Q: The target is the retrovirus-related Pol polyprotein from transposon TNT 1-94, from Poaceae, possibly just one domain of it: MKFDLPLLNYDMRFSLWQVKMRGILAQTHDYDEALDSFGKRKTEWTPEEIRKDQKALALIQLHLHNDILQECLKEKTAAELWLKLESICMSKDLTSKMQMKMKLFTLKMKEEDSVMSHIAEFKKIVADLVSMEVKYDDEDLGLLLLCSLPNSVCKFYVTPYF

The starting minibinder is: SYLDRLFDKLIRLGDATRRLREIERRAANGEPVDLAEAERLRERIREVQAQLRDVIEEMRRARQ

This is the structural model for those sequences.
Amino acid sequence: MKFDLPLLNYDMRFSLWQVKMRGILAQTHDYDEALDSFGKRKTEWTPEEIRKDQKALALIQLHLHNDILQECLKEKTAAELWLKLESICMSKDLTSKMQMKMKLFTLKMKEEDSVMSHIAEFKKIVADLVSMEVKYDDEDLGLLLLCSLPNSVCKFYVTPYF
Amino acid sequence: SYLDRLFDKLIRLGDATRRLREIERRAANGEPVDLAEAERLRERIREVQAQLRDVIEEMRRARQ
Repeated sequence: MKFDLPLLNYDMRFSLWQVKMRGILAQTHDYDEALDSFGKRKTEWTPEEIRKDQKALALIQLHLHNDILQECLKEKTAAELWLKLESICMSKDLTSKMQMKMKLFTLKMKEEDSVMSHIAEFKKIVADLVSMEVKYDDEDLGLLLLCSLPNSVCKFYVTPYF
Repeated sequence: SYLDRLFDKLIRLGDATRRLREIERRAANGEPVDLAEAERLRERIREVQAQLRDVIEEMRRARQ
């Protein structure tokens, strides 16, 4: 392997790995053409396309951590493997986004926390969401921050308007 | 940004409130306290609360 792409695992950003893997396939004798089955049915593949598909499949498999590879051993074409990886890994990305969104929306300041410590946690959650390409307007973030505070801090600002 | 302004006002409010509560705790324990400092902190809290209300109102107007 001449490309610097880490093995796909469950903890990385699948979308970024996927873009880079597609790039590797494109640079390797247009193996990326196998990902959509060369735009035709498998029964219509030439011997050259059959060989290209087998090599594309192997190259993708070589970039999978064993935990993922063992879930994908039944797929016999590059296109089948690609769709299987999407099925497994995109649902995990969605779950991570949903969990982080819930963390933001349910955040409450603890009685033992300082305001500064609470704001630091709020900022960290927002930054994590931005890294997952989830962004909120400043006004929405301001409202979420105010709702996360104890009544002793925010009661005159939230209760009369909501 | 509105969010940065909220952060600033909330940090100031939390600090002033914490300092005032410490003075009140010491007074309840019979310790000598600076009553003039307590009153300055109450005034500062009222000022920051007014500024916080202004930021929130500006936010709401911008959403309409």

A: The structures and the effects on binding discussed here are all computer predictions, not measurements.

Q: What does the binder mutation M59D, in helix 2, do?

A: Predicted affinity is essentially unchanged, so the starting sequence remains the working design. Methionine lies against target E139, G142 and L143, while the shorter, charged aspartate finds no lasting partner. Elsewhere, binder L3 and L10 reach target D138 and L146, and binder R21 hydrogen-bonds to target S152, which may offset the loss.

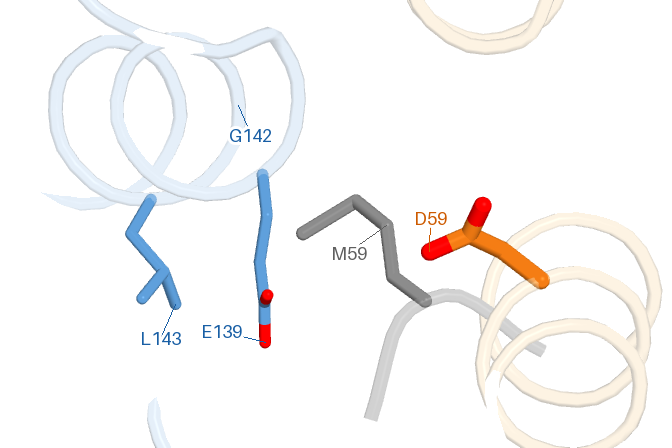
M59D near target E139, G142 and L143, with the old side chain gray, the new one orange and target residues blue. Here and below, any dashes link polar atoms that lie close in one sampled model; the description keeps to bonds found in a majority of the models.

Q: What about L52D+R60Q, both in helix 2?

A: This variant ranks lower and is dropped. Binder L52 and R60 rest against target Y157 and Y161 respectively, but after the change the binder cannot be placed reliably. Putting a carboxylate where leucine meets an aromatic ring is a plausible cost, though either mutation could be responsible.

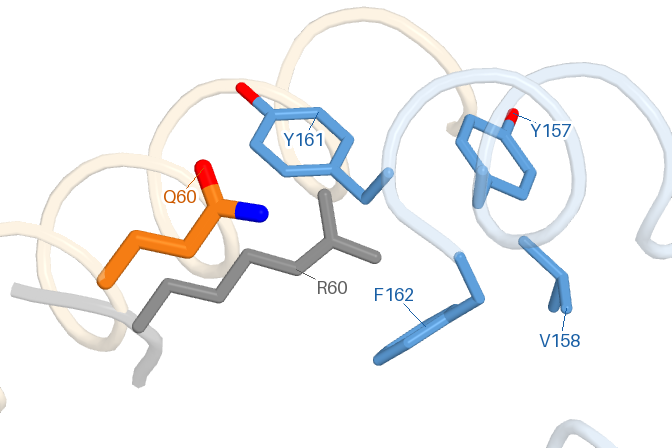
R60Q, overlaid on the earlier design's pose, with target Y157, V158, Y161 and F162.

Q: How does L10D fare in helix 1?

A: It is predicted to be damaging and is not kept. The leucine nestles against target L145 and L149, and with aspartate the binding arrangement becomes uncertain. Burying a charge among leucines probably costs hydration without supplying a polar partner in return.

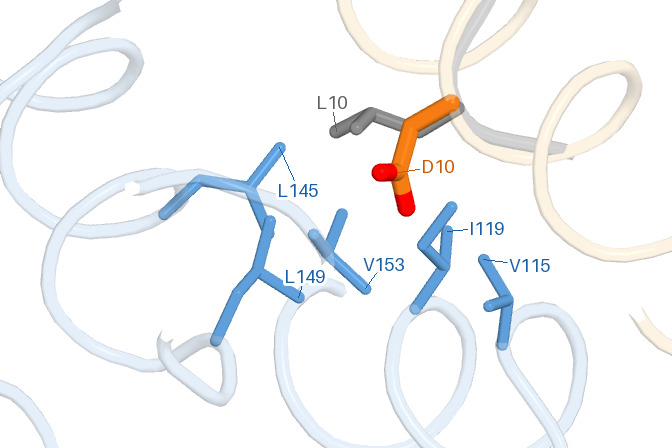
L10D, overlaid on the earlier design's pose, with target V115, I119, L145, L149 and V153.

Q: And Q49V, in helix 2?

A: The predicted effect is positive, and this becomes the working design. Both glutamine and valine touch target F156, but a compact nonpolar side chain likely suits the ring better than an amide does. Binder R53 also gains a hydrogen bond to that target residue's backbone.

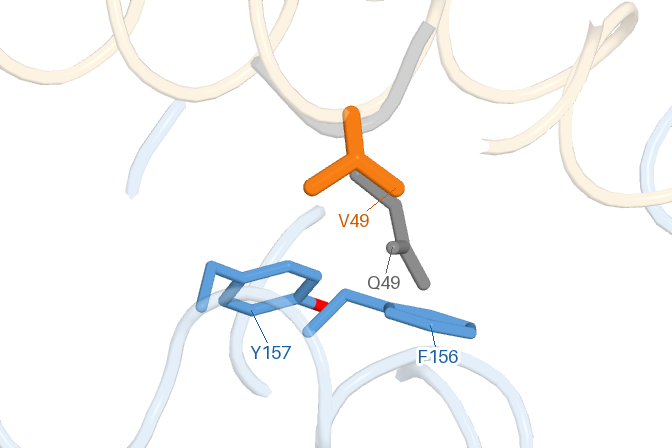
Q49V beside target F156 and Y157.

Q: What happens with I11K+R63E, one mutation in each helix?

A: Predicted affinity decreases, so neither is retained. Binder I11 covers target M116 and I119; lysine keeps only I119 and brings its positive charge close to target K123. Binder R63 leans on target E139 and forms a salt bridge with D140, and glutamate does neither. Both changes look electrostatically unfavorable, but their shares cannot be separated.

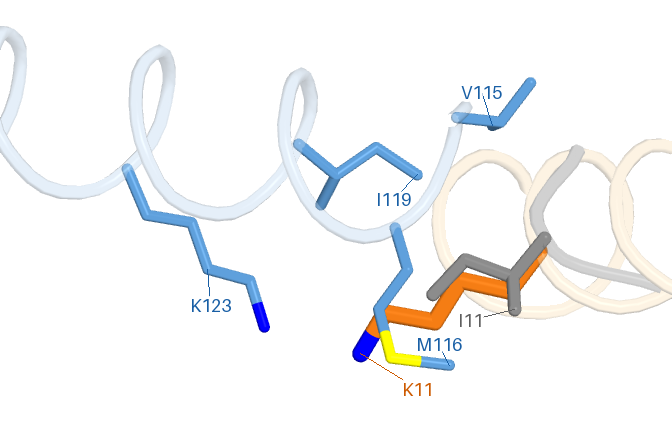
I11K with target V115, M116, I119 and K123.

Q: What is the result of L6A+R60E?

A: It ranks much lower and is discarded. In the working design, binder L6 in helix 1 lies over target G142 and L146, and binder R60 hydrogen-bonds to the backbone of target Y161. The variant has no dependable docking arrangement. Alanine may leave a gap over the glycine, and glutamate's side chain cannot donate hydrogen bonds as arginine's does.

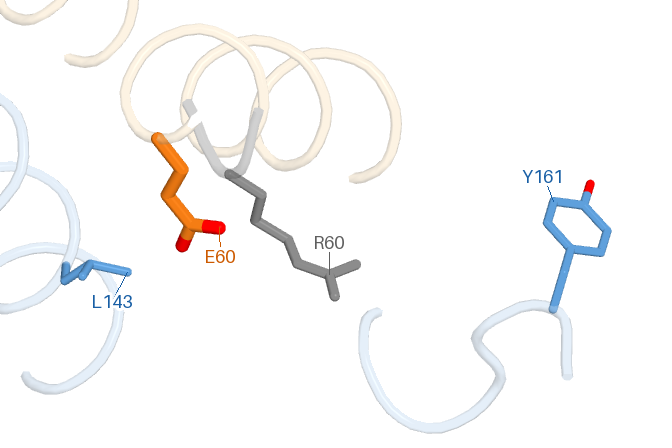
R60E with target L143 and Y161.

Q: How about L13E+M59A?

A: The predicted effect is negative, and the working design stands. Binder L13, in helix 1, meets target V153 and F156, while binder M59 meets target E139 and G142. The variant's placement is too uncertain to read new contacts. Since M59D was tolerated earlier, a charge on the nonpolar patch at position 13 is the likelier culprit, though this pair cannot prove it.

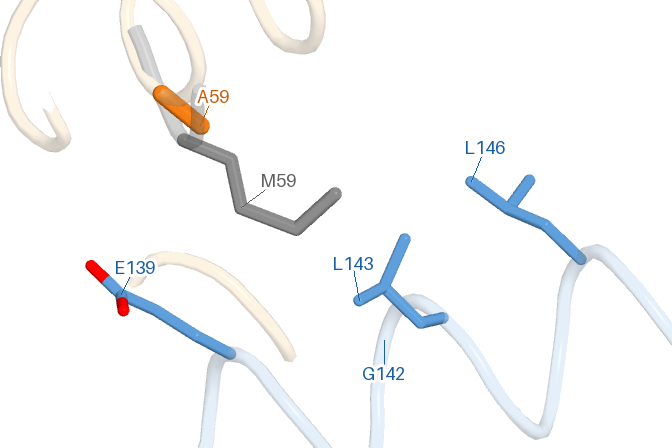
M59A with target E139, G142, L143 and L146.

Q: What does L52Y+R63A do?

A: It is predicted to be very damaging and is set aside. Binder L52 normally touches target Y157, and binder R63 engages target E139 and D140, but no convincing complex emerges for the variant. Tyrosine may be too bulky for its space, and alanine cannot form a salt bridge.

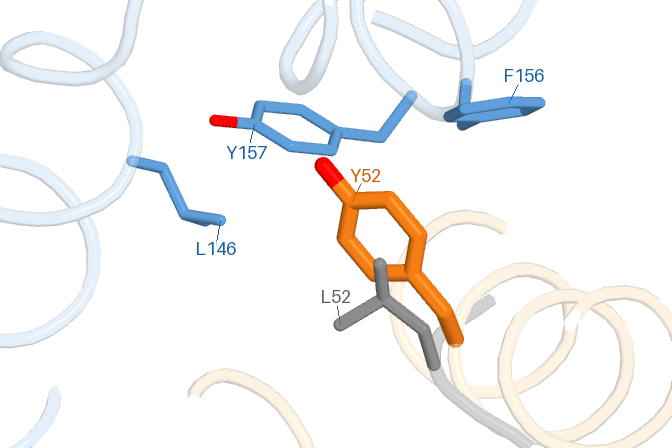
L52Y, overlaid on the earlier design's pose, with target L146, F156 and Y157.

Q: What about F7W, in helix 1?

A: Predicted affinity falls, so phenylalanine stays. Its ring sits among target I119, F122, K123 and L145. Tryptophan keeps the others but loses F122, suggesting that the larger ring cannot settle into the pocket in the same way.

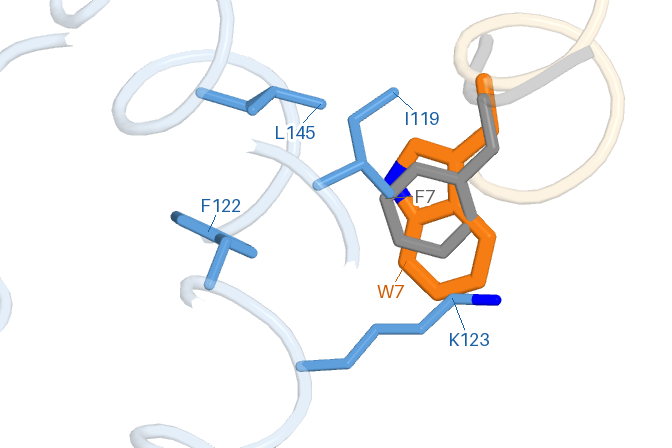
F7W among target I119, F122, K123 and L145.

Q: And F7K at the same position?

A: This ranks far below the working design and is also dropped. The binder no longer has a well-defined position on the target. Lysine would put a flexible, charged chain in a largely hydrophobic pocket next to target K123. Together with F7W, this suggests that both shape and nonpolar character matter here.

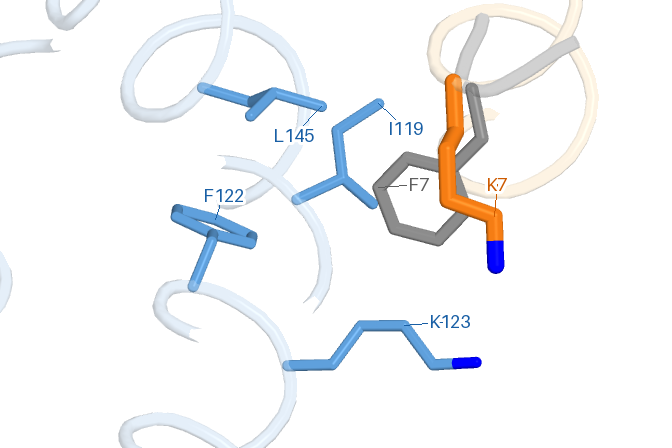
F7K among target I119, F122, K123 and L145.

Q: How does L13I turn out?

A: The predicted effect is negative, so leucine is kept. Leucine reaches target V153 and F156, whereas isoleucine reaches only F156, and binder T17 loses its own contact with that ring. The two side chains are isomers, so the position of the branch probably makes the difference.

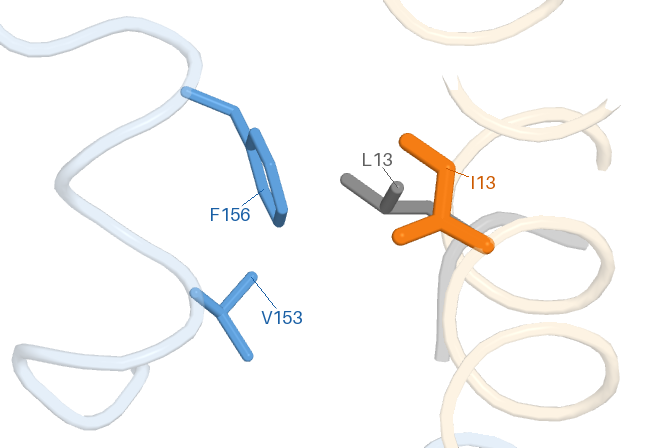
L13I with target V153 and F156.

Q: What comes of R21Q+L52I?

A: Predicted affinity increases greatly, making this the new working design. Binder R21, in helix 1, has no stable partner, and glutamine only grazes target S152. At position 52, isoleucine contacts target L146 where leucine contacted Y157.

The surroundings rearrange too. Binder L13 shifts from target F156 to Y157, and binder I45 and R46 reach target F162. Meanwhile, binder R53 loses its hydrogen bond to the backbone of target F156, and binder R63 eases away from target E139. A better nonpolar fit is plausible, but neither mutation can be credited alone.

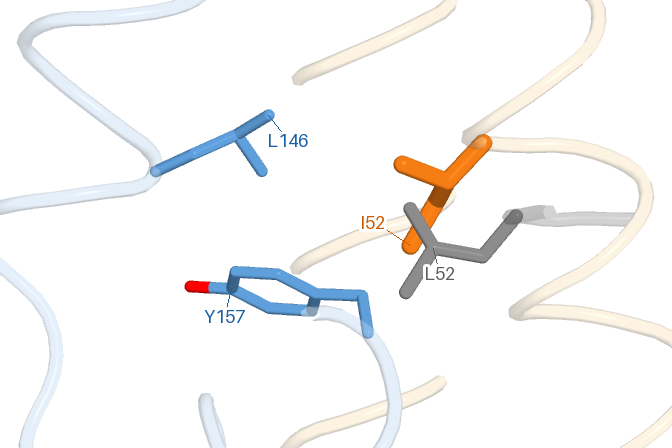
L52I with target L146 and Y157.

Q: What about L13Q+R63E?

A: The predicted effect is strongly negative, and the pair is rejected. Glutamine trades binder L13's nonpolar contacts with target V153 and Y157 for a hydrogen bond to Y157. Binder R63 now forms salt bridges with target D137, E139 and D140, while glutamate puts a like charge beside D137 and E139, probably causing repulsion. Binder T17 and I45 also lose target F156, and I45 loses F162. New contacts from binder I52 and R53 around target F156 and Y157 apparently do not compensate.

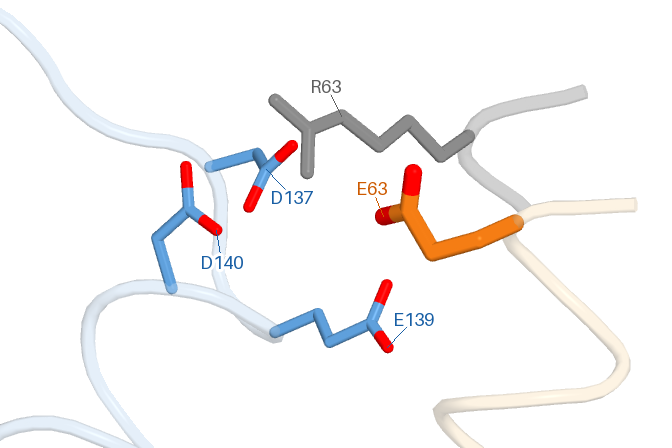
R63E facing target D137, E139 and D140.

Q: How does R46N, in helix 2, compare?

A: It ranks lower, so arginine remains. The long side chain lies against target F162, which asparagine seems too short to reach. Binder I45 loses F162 as well, and binder R53 loses a hydrogen bond to the backbone of target T159, suggesting a looser hold on the target's C-terminal end.

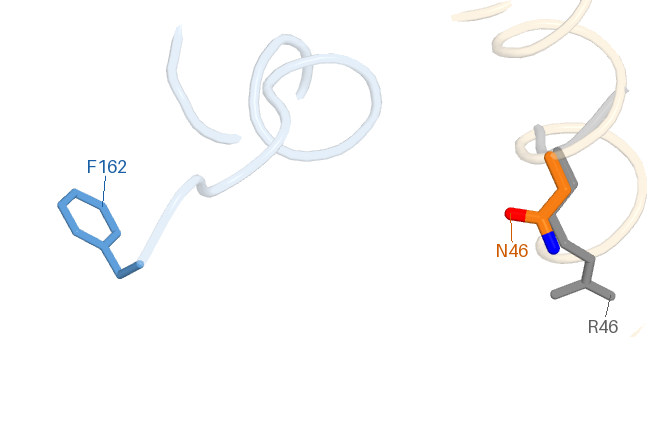
R46N near target F162.

Q: What is the effect of Y2A+L6F, both in helix 1?

A: Predicted affinity decreases sharply, and neither is carried forward. Binder Y2 only brushes target D138, and alanine makes no lasting contact. At position 6, phenylalanine extends beyond target G142 to L145 and L146. Binder R53 and I56 gain target Y157, but binder L13 and V49 lose it, and binder L10 loses target L146. The ring may be displacing its neighbors, although Y2A could contribute.

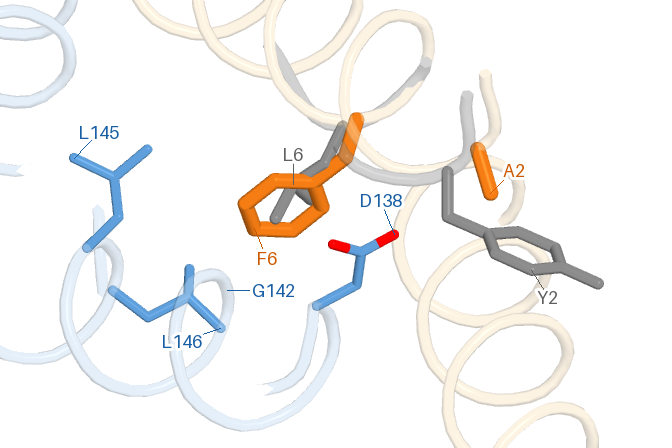
L6F and Y2A with target D138, G142, L145 and L146.

Q: And L3M+T17V, also in helix 1?

A: The pair is predicted to be advantageous and becomes the working design. Binder L3 touches target D138 and L141, and the longer, flexible methionine adds F122 and G142. Valine keeps threonine's contact with target F156 while replacing a hydroxyl with a methyl, which should suit the ring. Either could drive the gain. Binder R63 regains close contact with target E139, while binder L10 loses target L149 and binder I45 and R46 lose target F162.

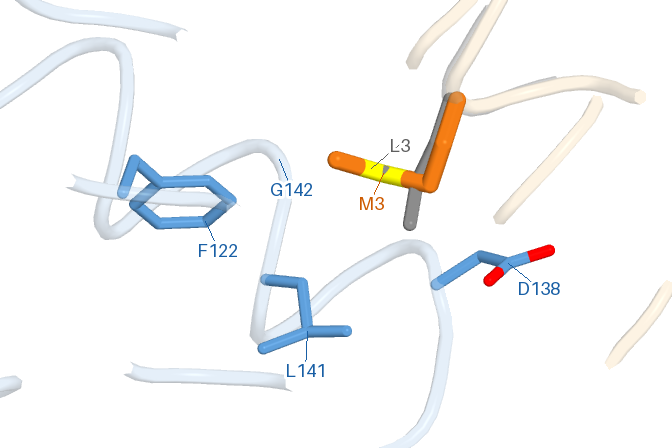
L3M with target F122, D138, L141 and G142.

Q: What does R53H do in helix 2?

A: It is predicted to be tolerated, with no clear gain, so the working design keeps arginine. That residue only skims target F156 and Y157. Histidine hydrogen-bonds to the backbone of Y157, and binder L10 regains target L149. The contacts do not explain why these additions bring no benefit.

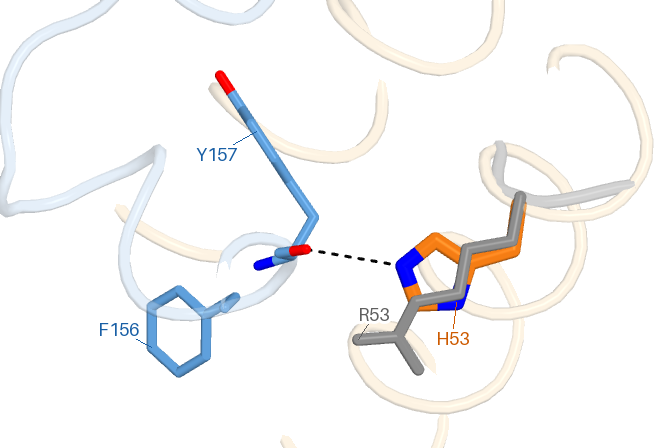
R53H beside target F156 and Y157.

Q: How does M3I+L6W fare?

A: It ranks far lower and is not adopted. Binder M3 spans target F122, D138, L141 and G142, and binder L6 covers G142, but the variant yields no trustworthy bound structure. Isoleucine lacks methionine's reach, and tryptophan may be too large to sit over the glycine.

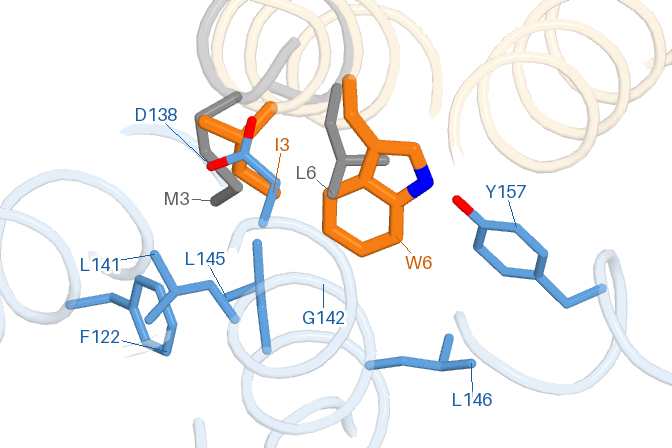
M3I+L6W with target F122, D138, L141, G142, L145, L146 and Y157.

Q: Which design is best overall?

A: The one carrying L3M+T17V+R21Q+Q49V+L52I, which ranks far above the start and has a confidently predicted interface: SYMDRLFDKLIRLGDAVRRLQEIERRAANGEPVDLAEAERLRERIREVVAQIRDVIEEMRRARQ

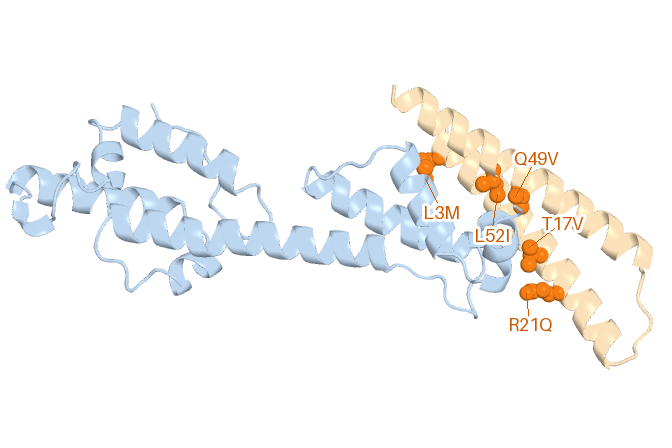
The whole final complex, with the target pale blue, the binder pale orange and side chains that differ from the start as orange spheres.

Q: What does this target want from a binder?

A: The predictions favor a closely fitted nonpolar face with a positive charge at one end. On binder helix 1, that means phenylalanine at 7 in the pocket of target I119, F122, K123 and L145, leucine at 10 against target L145 and L146, and leucine at 13 against target V153 and Y157. On helix 2, valine at 49 suits target F156 and Y157.

With evidence only from paired mutations, the predictions also favor binder M3 reaching target F122, binder L6 over target G142, binder I11 on target M116 and I119, binder V17 on target F156, and binder I52 on target L146. The same caveat applies to binder R63, which complements the acidic target D137, E139 and D140. Binder I45 and I56, never varied, extend the nonpolar face. Arginine is preferred to asparagine at 46, while 53 and 59 each tolerate a substitution.

The predictions argue against charged or polar side chains at binder positions 7, 10, 11 and 13, an acid at 63, and larger rings at 6, 7 or 52. Even leucine to isoleucine is unfavorable at 13, so side-chain shape appears to matter alongside hydrophobicity.